# An antibody Fv against ribonuclease P protein component 2

The binder covers a patch of strands and flanking helices on ribonuclease P protein component 2 from *Saccharolobus islandicus*. Much of this surface is hydrophobic, with arginines and lysines alongside.

Target sequence: MNSIQLIIDIILILWLLILTVLYLRKKSLNLNIVKNKKIVRAKRYIVFYVIAESKVKGDDLERVVRNSLKDLLGNVWLNIANPKVVTYREDTQEGIISTNRIGYKAVLASLPFAKEINGNKILIVPRRTTGSLKKAKKLIGLK

Starting Fv: VH: QITLKESGPTLVKPTQTLTLTCTFSGFSLDDIDVALSWIRQPPGKALEWLASIFLKGYKMYNPSLKSRLTVTKDTSKNQVVLTMTNMDPVDTATYYCARLYELILDYWGQGTLVTVSS VL: DIQMTQSPSSLSTSVGDRVTITCRASQDIYIYLAWYQQKPGKAPKLLIYDASNLESGVASRFSGSGSGTDFTFTISSLQPEDVATYFCQQTRQFPFTFGQGTKLEIK

In silico complex, binder last:
């Protein structure tokens, strides 16, 4: 009884691991297929603003965003989403994160973990997402 | 089923401190894009935003009133508390709490009228 | 601070008429404008966000348009239940600011 139950448990765990590996391989293959099509070039832009006790400089924001994503979901998702802070207004503390249709939700999920820059506590609050950089620039008051 | 309800005193004397509690349900303040806001409306006048409280207790205050306002939260009780010091008759208003979602005030409480008089 | 100026202050029209209310911002707010309906003794109700997006559950006779500094709110065919005060709010930046309101009545 104990031996049979243990064998059954081991088989179920191995089956779960096999299914998990197959799922991840299928997802990786589907990502490569999307990467070979024009859809991989479909950008997503996250318009955000920053709440902080003192003004934050844009140079550190991209590193904090990328580190937060890496820490939450690892290097695979960091490479897939490849978030970059392409525009930042220091006067209004607003900016634009460039990512893609596949990865932008992972970026959004990682933003709460971006806690501070050089001891200055920050909160990066997403506001809108769009596929148009022109629209994203207007959303932060630029042309 | 998002609901918000304000509670607290309806009559306050000048110089006293007003404390209002907002009890909410149907959403969480643990989401990055959600905040709880306080807004007031003096009788016959425009609405005035007072404060918002975000994830991890980050706060924004109306600069004209910042020295008099404090907002705190107790997420275990689904409550946010507004404190306003040195009340004056001009502070007589209906006080609302409302959900701020992606910087849009989409759900409001019924409001509570606070009268400041001797 | 961004000042919001609403016109007219009050309006009296007939059931079935088209109602137009305007809102002007003191600076460019792009599309960051919301419209609210407030009935006497009640909380404001969000009708429109981002200048033109109708909130879920709001009747299709309500609409909004504009960008930049000039915004328009329209009721295509006034109904008796639309008697209320309507006001705009800029959602561009803190501190949030509101228009003074337009009281709508049926004559």
């Amino acid at each position: 009884m104990n031996s049979i139950q243990l064998i059954i448990d081991i088989i179920l765990i191995l089956w779960l691991l096999i299914l998990t590996v197959l799922y991840l391989r299928k997802k990786s293959l589907n990502l490569n297929i999307v990467k070979n099509k024009k859809i991989v070039r479909a950008k997503r832009y996250i318009v955000f603003y920053v709440i902080a006790e003192s003004k934050v400089k844009g140079d550190d924001l991209e590193r904090v965003v990328r580190n937060s994503l890496k820490d939450l979901l690892g290097n695979v998702w960091l490479n897939i989403a490849n978030p970059k802070v392409v525009t930042y207004r220091e006067d209004t503390q607003e900016g634009i994160i460039s990512t893609n249709r596949i990865g932008y939700k992972a970026v959004l999920a990682s933003l709460p973990f971006a806690k501070e820059i050089n001891g200055n506590k920050i909160l990066i609050v997403p506001r809108r997402t769009t596929g148009s950089l022109k629209k994203a620039k207007k959303l932060i008051g630029l042309k | 089923q998002i609901t918000l309800k304000e509670s607290g005193p309806t009559l306050v004397k000048p110089t006293q401190t007003l404390t209002l509690t907002c009890t909410f349900s149907g959403f969480s303040l643990d989401d990055i894009d959600v905040a709880l806001s306080w807004i007031r409306q003096p009788p016959g006048k425009a609405l005035e935003w007072l404060a918002s409280i975000f994830l991890k207790g980050y706060k924004m205050y109306n600069p004209s009133l910042k020295s008099r306002l404090t907002v705190t939260k107790d997420t275990s009780k689904n409550q946010v508390v507004l404190t306003m010091t040195n009340m004056d008759p001009v502070d007589t208003a209906t006080y609302y709490c409302a959900r701020l979602y992606e910087l849009i005030l989409d759900y409001w409480g019924q409001g509570t009228l606070v009268t400041v008089s001797s | 601070d961004i000042q919001m100026t609403q016109s007219p202050s009050s309006l009296s029209t007939s059931v079935g008429d088209r109602v137009t209310i305007t809102c002007r911002a003191s600076q460019d707010i792009y599309i960051y404008l919301a419209w609210y309906q407030q009935k006497p003794g009640k909380a404001p109700k969000l009708l429109i966000y981002d200048a033109s997006n109708l909130e879920s559950g709001v009747a299709s006779r309500f609409s909004g348009s504009g960008s930049g500094t000039d915004f328009t709110f329209t009721i295509s065919s006034l109904q008796p239940e639309d008697v209320a005060t309507y006001f705009c709010q800029q959602t561009r930046q803190f501190p949030f600011t509101f228009g003074q309101g337009t009281k709508l009545e049926i004559k």

Binder residues carry H: for the heavy chain or L: for the light chain, target residues have no prefix, and numbering is sequential along each chain. All structures and binding effects here are computed, not measured. Each mutant is built on and compared with the current lead, initially the starting Fv.

## L:Y32N

What happens when asparagine replaces this CDR-L1 tyrosine?

Result: Predicted affinity rises, and the mutant becomes the current lead. L:Tyr32 lies against Arg127 and Leu139 and hydrogen-bonds to the Leu139 backbone. Asparagine keeps that bond and adds one to Arg127, which may outweigh the lost packing.

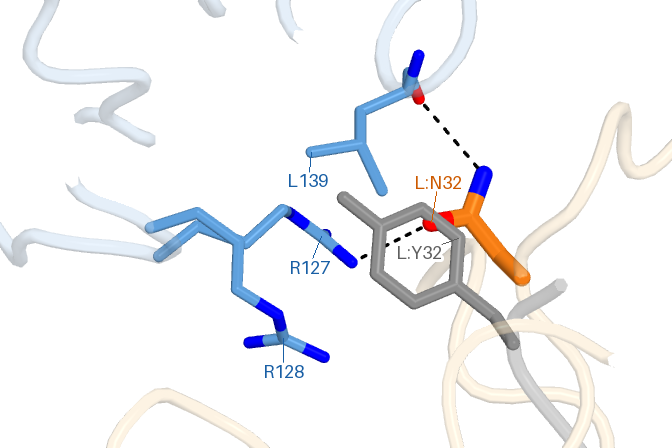
L:Y32N near Arg127 and Leu139, with the old side chain gray, the new one orange and target residues blue. Dashes in these pictures mark polar contacts in a single prediction; the text goes by what most predictions agree on, which may be fewer bonds.

## L:I31Q and L:D50L

How does glutamine in CDR-L1 combine with leucine in CDR-L2?

Result: Computed binding goes down. L:Asp50 forms salt bridges with Arg128 and Lys135, which leucine trades for contact with Leu139. L:Gln31 keeps Lys138 but loses Leu139. The missing charge pairs are a plausible cause, though neither change is isolated.

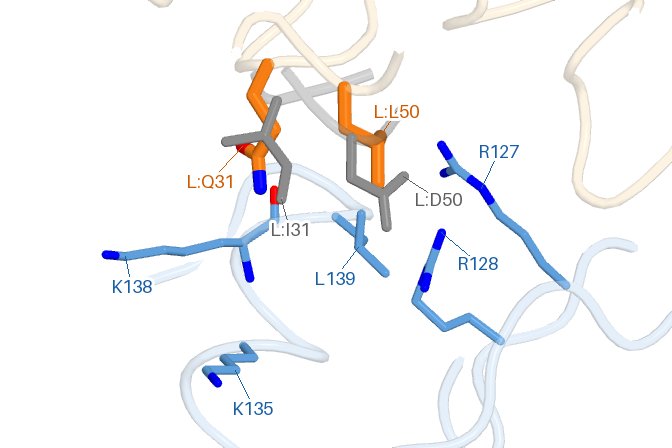
L:I31Q and L:D50L with Arg128, Lys135, Lys138 and Leu139.

## H:I32V

Does removing one carbon in CDR-H1 matter?

Result: The mutant is inferior by the score. H:Ile32 touches Pro112, Leu123, Ile124 and Pro126. Valine keeps both prolines and gains Leu111 but loses Leu123 and Ile124, suggesting a looser fit against the strand.

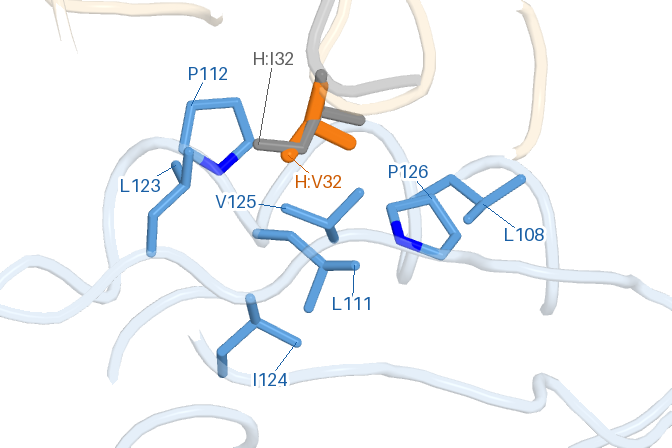
H:I32V among Leu111, Pro112, Leu123, Ile124 and Pro126.

## H:D33G

What if the neighboring aspartate loses its side chain?

Result: Predicted affinity is about level, and the current lead stays. Both residues only graze Pro126, so the aspartate probably contributes little.

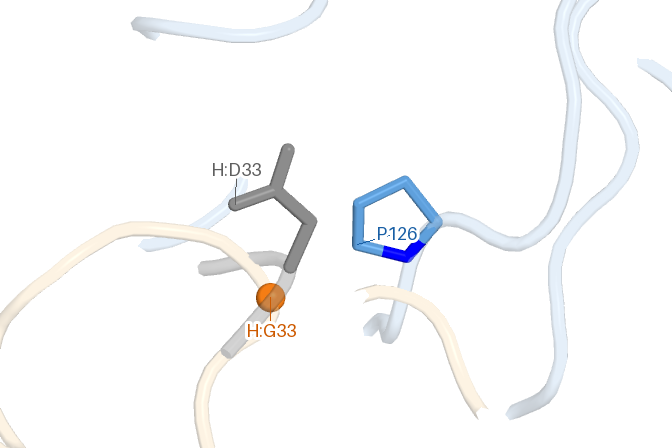
H:D33G beside Pro126.

## H:I32V and H:Y58F

How does valine fare when a CDR-H2 tyrosine also becomes phenylalanine?

Result: The pair comes out ahead in the prediction, and both changes are kept. H:Val32 now reaches Leu123, while H:Phe58 covers Ile51, Lys121, Ile122 and Leu123 just as tyrosine does. Since valine alone is unfavorable, removing the hydroxyl appears to help in this pairing, although the ring's contacts do not show why.

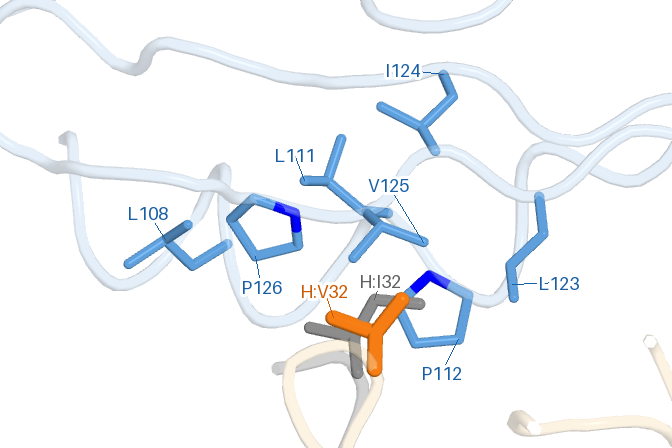
H:I32V in the double mutant, with Pro112, Leu123 and Pro126.

## H:V32W

What does tryptophan do in place of that valine?

Result: Predicted affinity falls. Tryptophan adds contacts with Leu111 and Ile124, including a hydrogen bond to the Ile124 backbone, but H:Leu55 loses Pro112 and Leu123. The bulky ring may gain its contacts at that neighbor's expense.

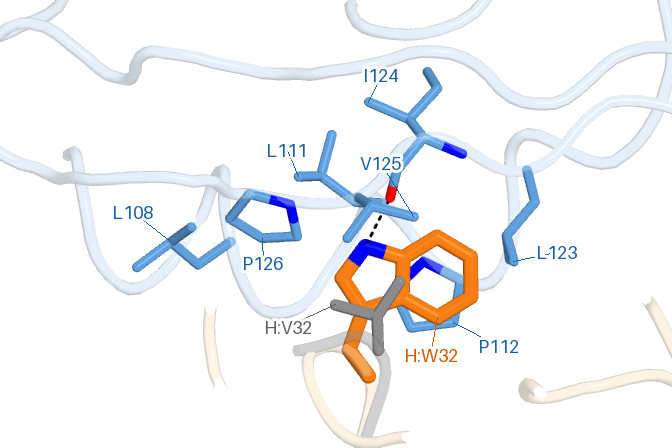
H:V32W with Leu111, Pro112, Leu123 and Ile124.

## L:I31E

How does an acid compare with this CDR-L1 isoleucine?

Result: The change is computed to be unfavorable. Glutamate forms a salt bridge with Lys138 but, like glutamine earlier, gives up Leu139. Hydrophobic contact with this helix seems worth more than the charge pair.

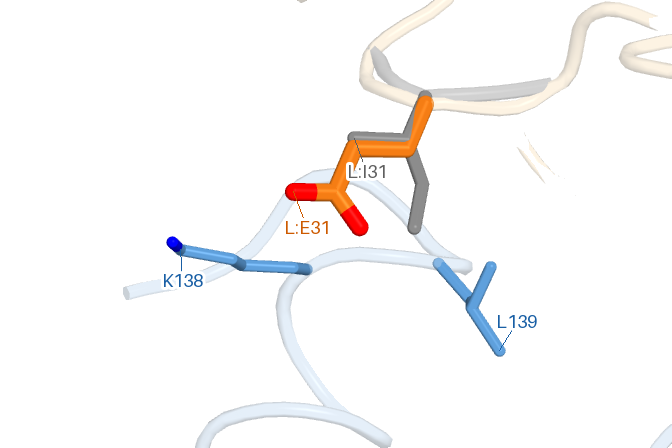
L:I31E beside Lys138 and Leu139.

## H:K56G, H:M60D and H:L103F

What follows from glycine and aspartate in CDR-H2, plus phenylalanine in CDR-H3?

Result: The mutant comes out behind in the prediction. Glycine removes the hydrogen bond from H:Lys56 to the Pro112 backbone, and aspartate loses the contact of H:Met60 with Ile51. H:Phe103 keeps Arg127 and adds Tyr49. The three effects cannot be separated here.

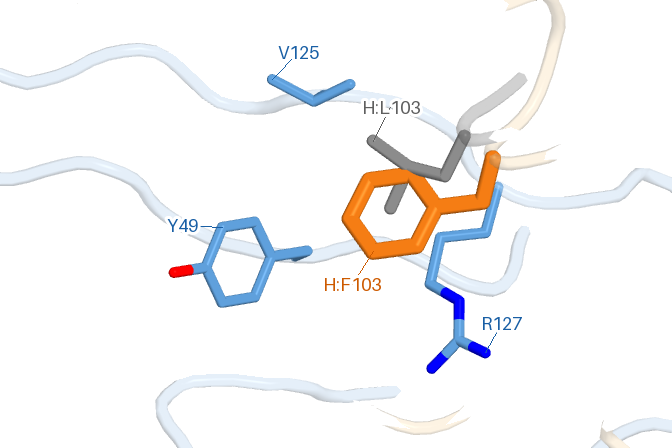
H:L103F with Tyr49, Val125 and Arg127.

## H:M60L and L:Y30E

What if that methionine becomes leucine while a CDR-L1 tyrosine becomes glutamate?

Result: Computed binding goes down. H:Leu60 still meets Ile51. L:Glu30 retains Gly141 but loses the tyrosine's hydrogen bond to Arg89 and its contact with Ile140. The visible losses are in the light chain, though either change could be responsible.

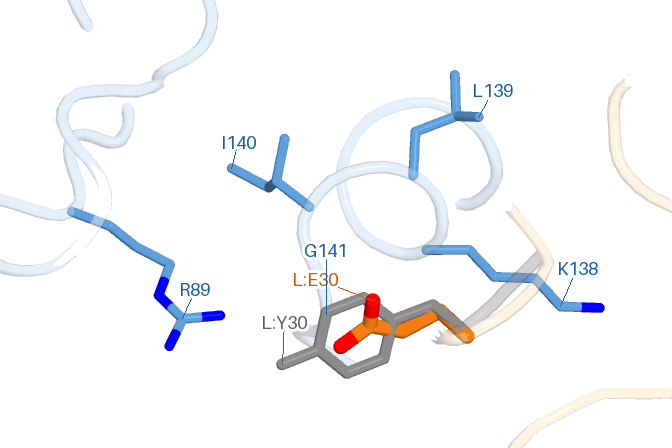
L:Y30E near Arg89, Ile140 and Gly141.

## L:Y30S

How does serine do at the same position?

Result: It is superior by the score and joins the current lead. Serine exchanges the tyrosine's contacts for a hydrogen bond to the Lys138 backbone. L:Arg92 gains bonds to the backbones of Leu139 and Ile140, although L:Asn32 loses its bond to Arg127. A small polar residue may let the light chain settle against the helix end.

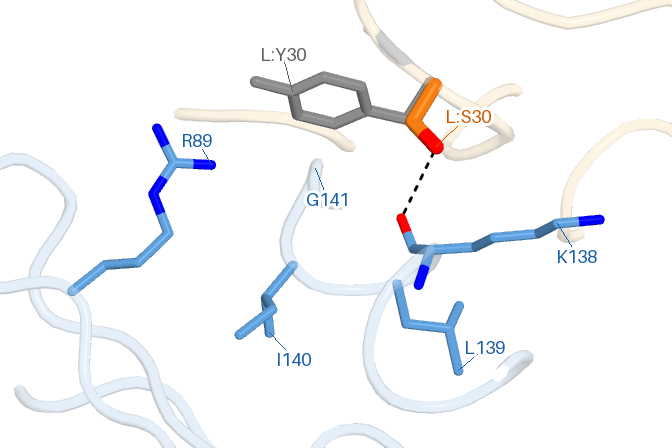
L:Y30S with Arg89, Lys138, Leu139 and Ile140.

## H:D33E, L:S30Y and L:F94L

What happens when tyrosine returns, along with a longer acid in CDR-H1 and leucine in CDR-L3?

Result: Predicted affinity falls sharply. L:Tyr30 rests on Lys135, Lys138 and Leu139 without serine's hydrogen bond. L:Leu94 loses Tyr49, and H:Glu33 only brushes Pro126, which aspartate packs against in the current lead. Several losses probably add up.

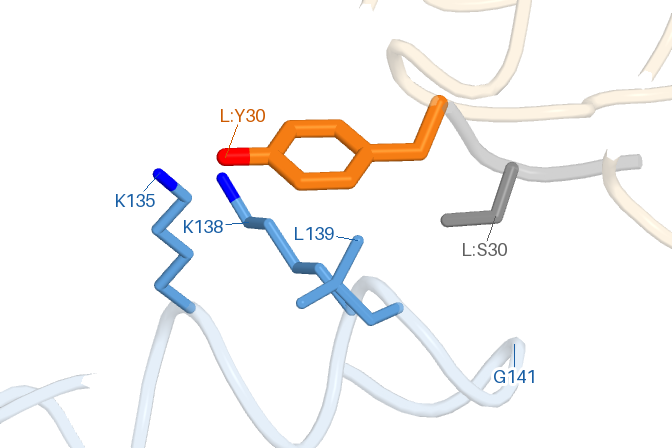
L:S30Y against Lys135, Lys138 and Leu139.

## L:F94L

What does the CDR-L3 leucine do alone?

Result: It is inferior by the score, though less so than the triple mutant. L:Phe94 sits against Tyr49, which leucine hardly reaches, and H:Leu103 also loses Tyr49 and Val125. The aromatic ring may hold this cluster together.

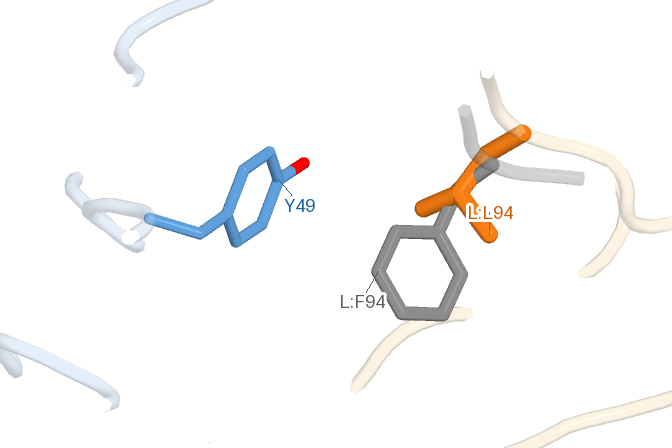
L:F94L beside Tyr49.

## H:M60D, H:L103F and L:N53T

How do the heavy-chain aspartate and phenylalanine fare with threonine in CDR-L2?

Result: The combination is computed to be unfavorable. H:Phe103 meets Tyr49, Val125 and Arg127 as leucine does, and L:Thr53, like asparagine, only skims Lys135. H:Asp60 again loses Ile51, making it the likeliest cause.

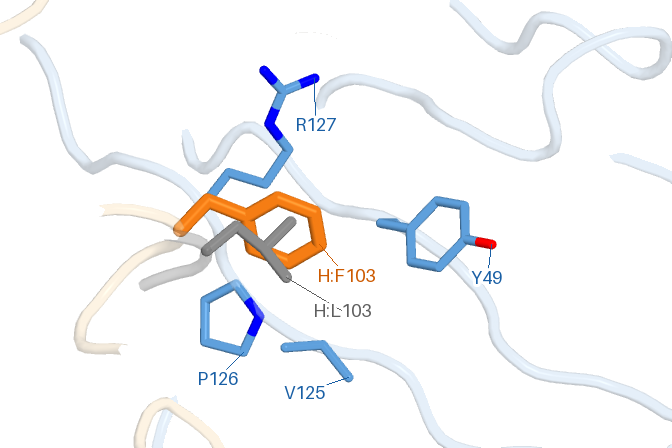
H:L103F among Tyr49, Val125, Pro126 and Arg127.

## L:R92Y

What is the effect of swapping this CDR-L3 arginine for tyrosine?

Result: Computed binding goes down steeply. Although close to the like charges of Arg89 and Arg127, L:Arg92 forms a salt bridge with Glu94 and hydrogen-bonds to the Leu139 and Ile140 backbones. The mutant cannot be placed reliably, so its contacts are unknown, but losing that network is a reasonable explanation.

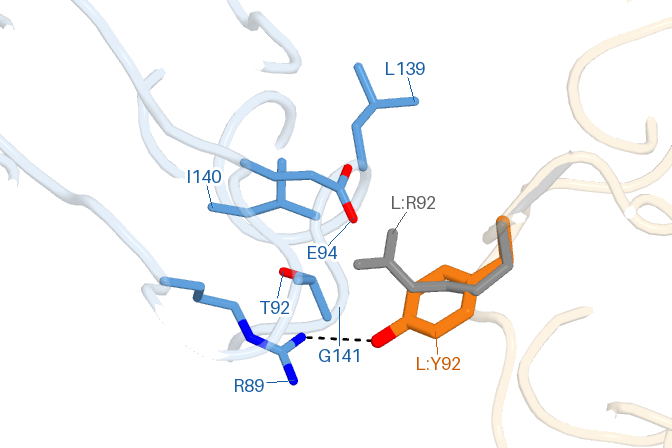
L:R92Y with Arg89, Glu94, Leu139 and Ile140.

## H:D33R, H:L103F and L:N53T

What if the phenylalanine and threonine accompany a charge reversal in CDR-H1?

Result: Predicted affinity rises, and all three changes are carried forward. Each position keeps its partners, with H:Arg33 on Pro126, so direct contacts do not explain the gain. Elsewhere, L:Asn32 regains its bond to Arg127. Against the earlier trio containing H:M60D, the advantage could come from adding arginine, retaining methionine or both.

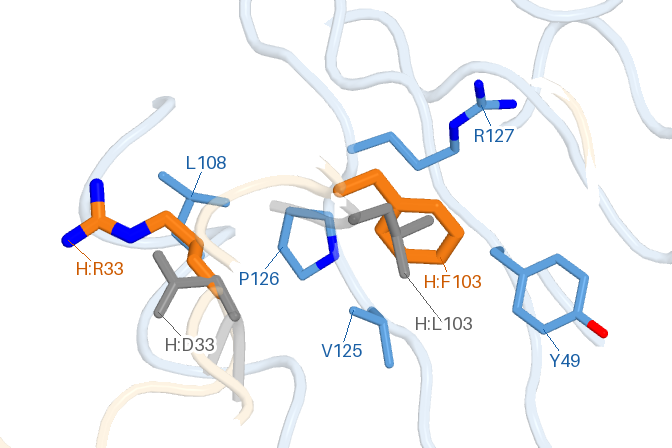
H:D33R and H:L103F with Tyr49, Val125, Pro126 and Arg127.

## L:N32F

How does phenylalanine compare with the CDR-L1 asparagine?

Result: It comes out behind in the prediction. The ring lies against Arg127, Arg128 and Leu139 but cannot make asparagine's hydrogen bonds to Arg127 and the Leu139 backbone. As with tyrosine, aromatic packing seems less useful here than a compact polar group.

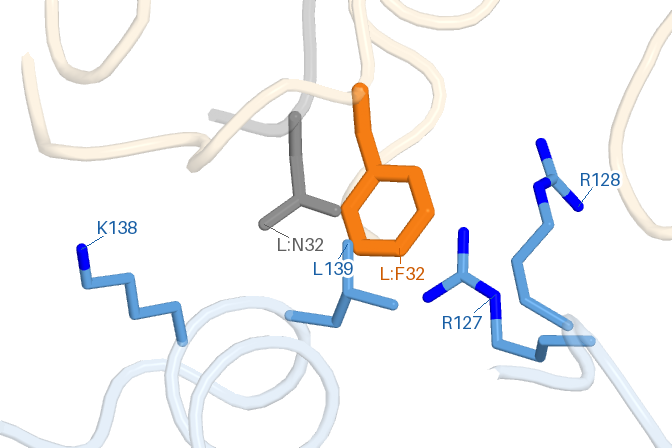
L:N32F near Arg127, Arg128 and Leu139.

## H:R33T, H:K56G and H:M60D

What does threonine in CDR-H1 do together with the CDR-H2 glycine and aspartate?

Result: The mutant is far inferior by the score. H:Thr33 stays on Pro126, but the bond from H:Lys56 to Pro112 and the contact of H:Met60 with Ile51 disappear. H:Val32 and H:Leu55 also lose Leu123, suggesting a broad loosening that cannot be assigned to one change.

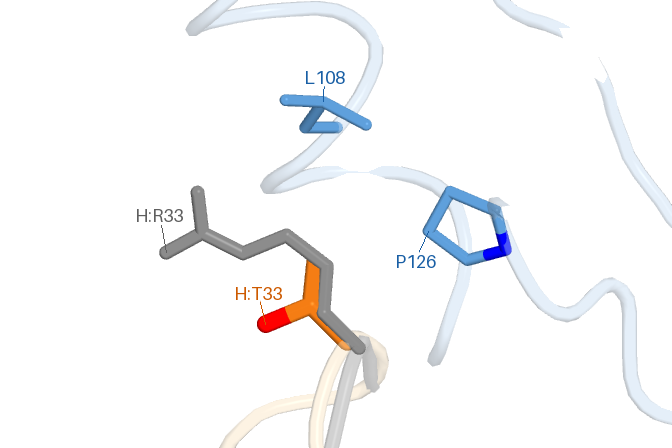
H:R33T beside Leu108 and Pro126.

## What the target wants from a binder

The best design carries H:I32V, H:D33R, H:Y58F, H:L103F, L:Y30S, L:Y32N and L:N53T. It comes out far ahead of the start in the prediction, with a confidently modelled interface.

Final Fv: VH: QITLKESGPTLVKPTQTLTLTCTFSGFSLDDVRVALSWIRQPPGKALEWLASIFLKGFKMYNPSLKSRLTVTKDTSKNQVVLTMTNMDPVDTATYYCARLYEFILDYWGQGTLVTVSS VL: DIQMTQSPSSLSTSVGDRVTITCRASQDISINLAWYQQKPGKAPKLLIYDASTLESGVASRFSGSGSGTDFTFTISSLQPEDVATYFCQQTRQFPFTFGQGTKLEIK

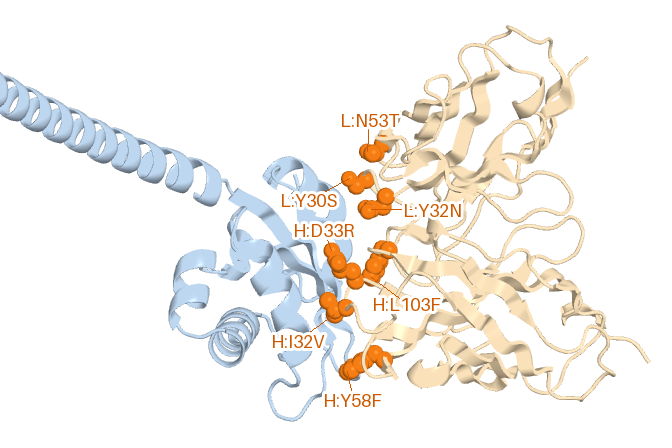
The final complex, with the target pale blue, the binder pale orange and side chains that differ from the start as orange spheres.

Around Arg127 and the helix bearing Leu139, the predictions favor hydrogen bonding, especially to the target backbone, from small polar residues at L:30 and L:32 and from L:Arg92, which also pairs with Glu94. They favor keeping hydrophobic L:Ile31 on the helix and, less certainly, L:Asp50 near Arg128 and Lys135.

Across the strands, they favor nonpolar coverage: a modest aliphatic residue at H:32, H:Phe58 and H:Met60 over Ile51, and an aromatic ring at L:94 near Tyr49. H:Arg33, H:Phe103 and L:Thr53 are supported only as a group.

The predictions argue against tryptophan at H:32, aromatic rings at L:30 or L:32, glutamate at L:31 and especially tyrosine at L:92. Every mutant containing H:M60D or H:K56G also falls behind, although neither change is tested alone.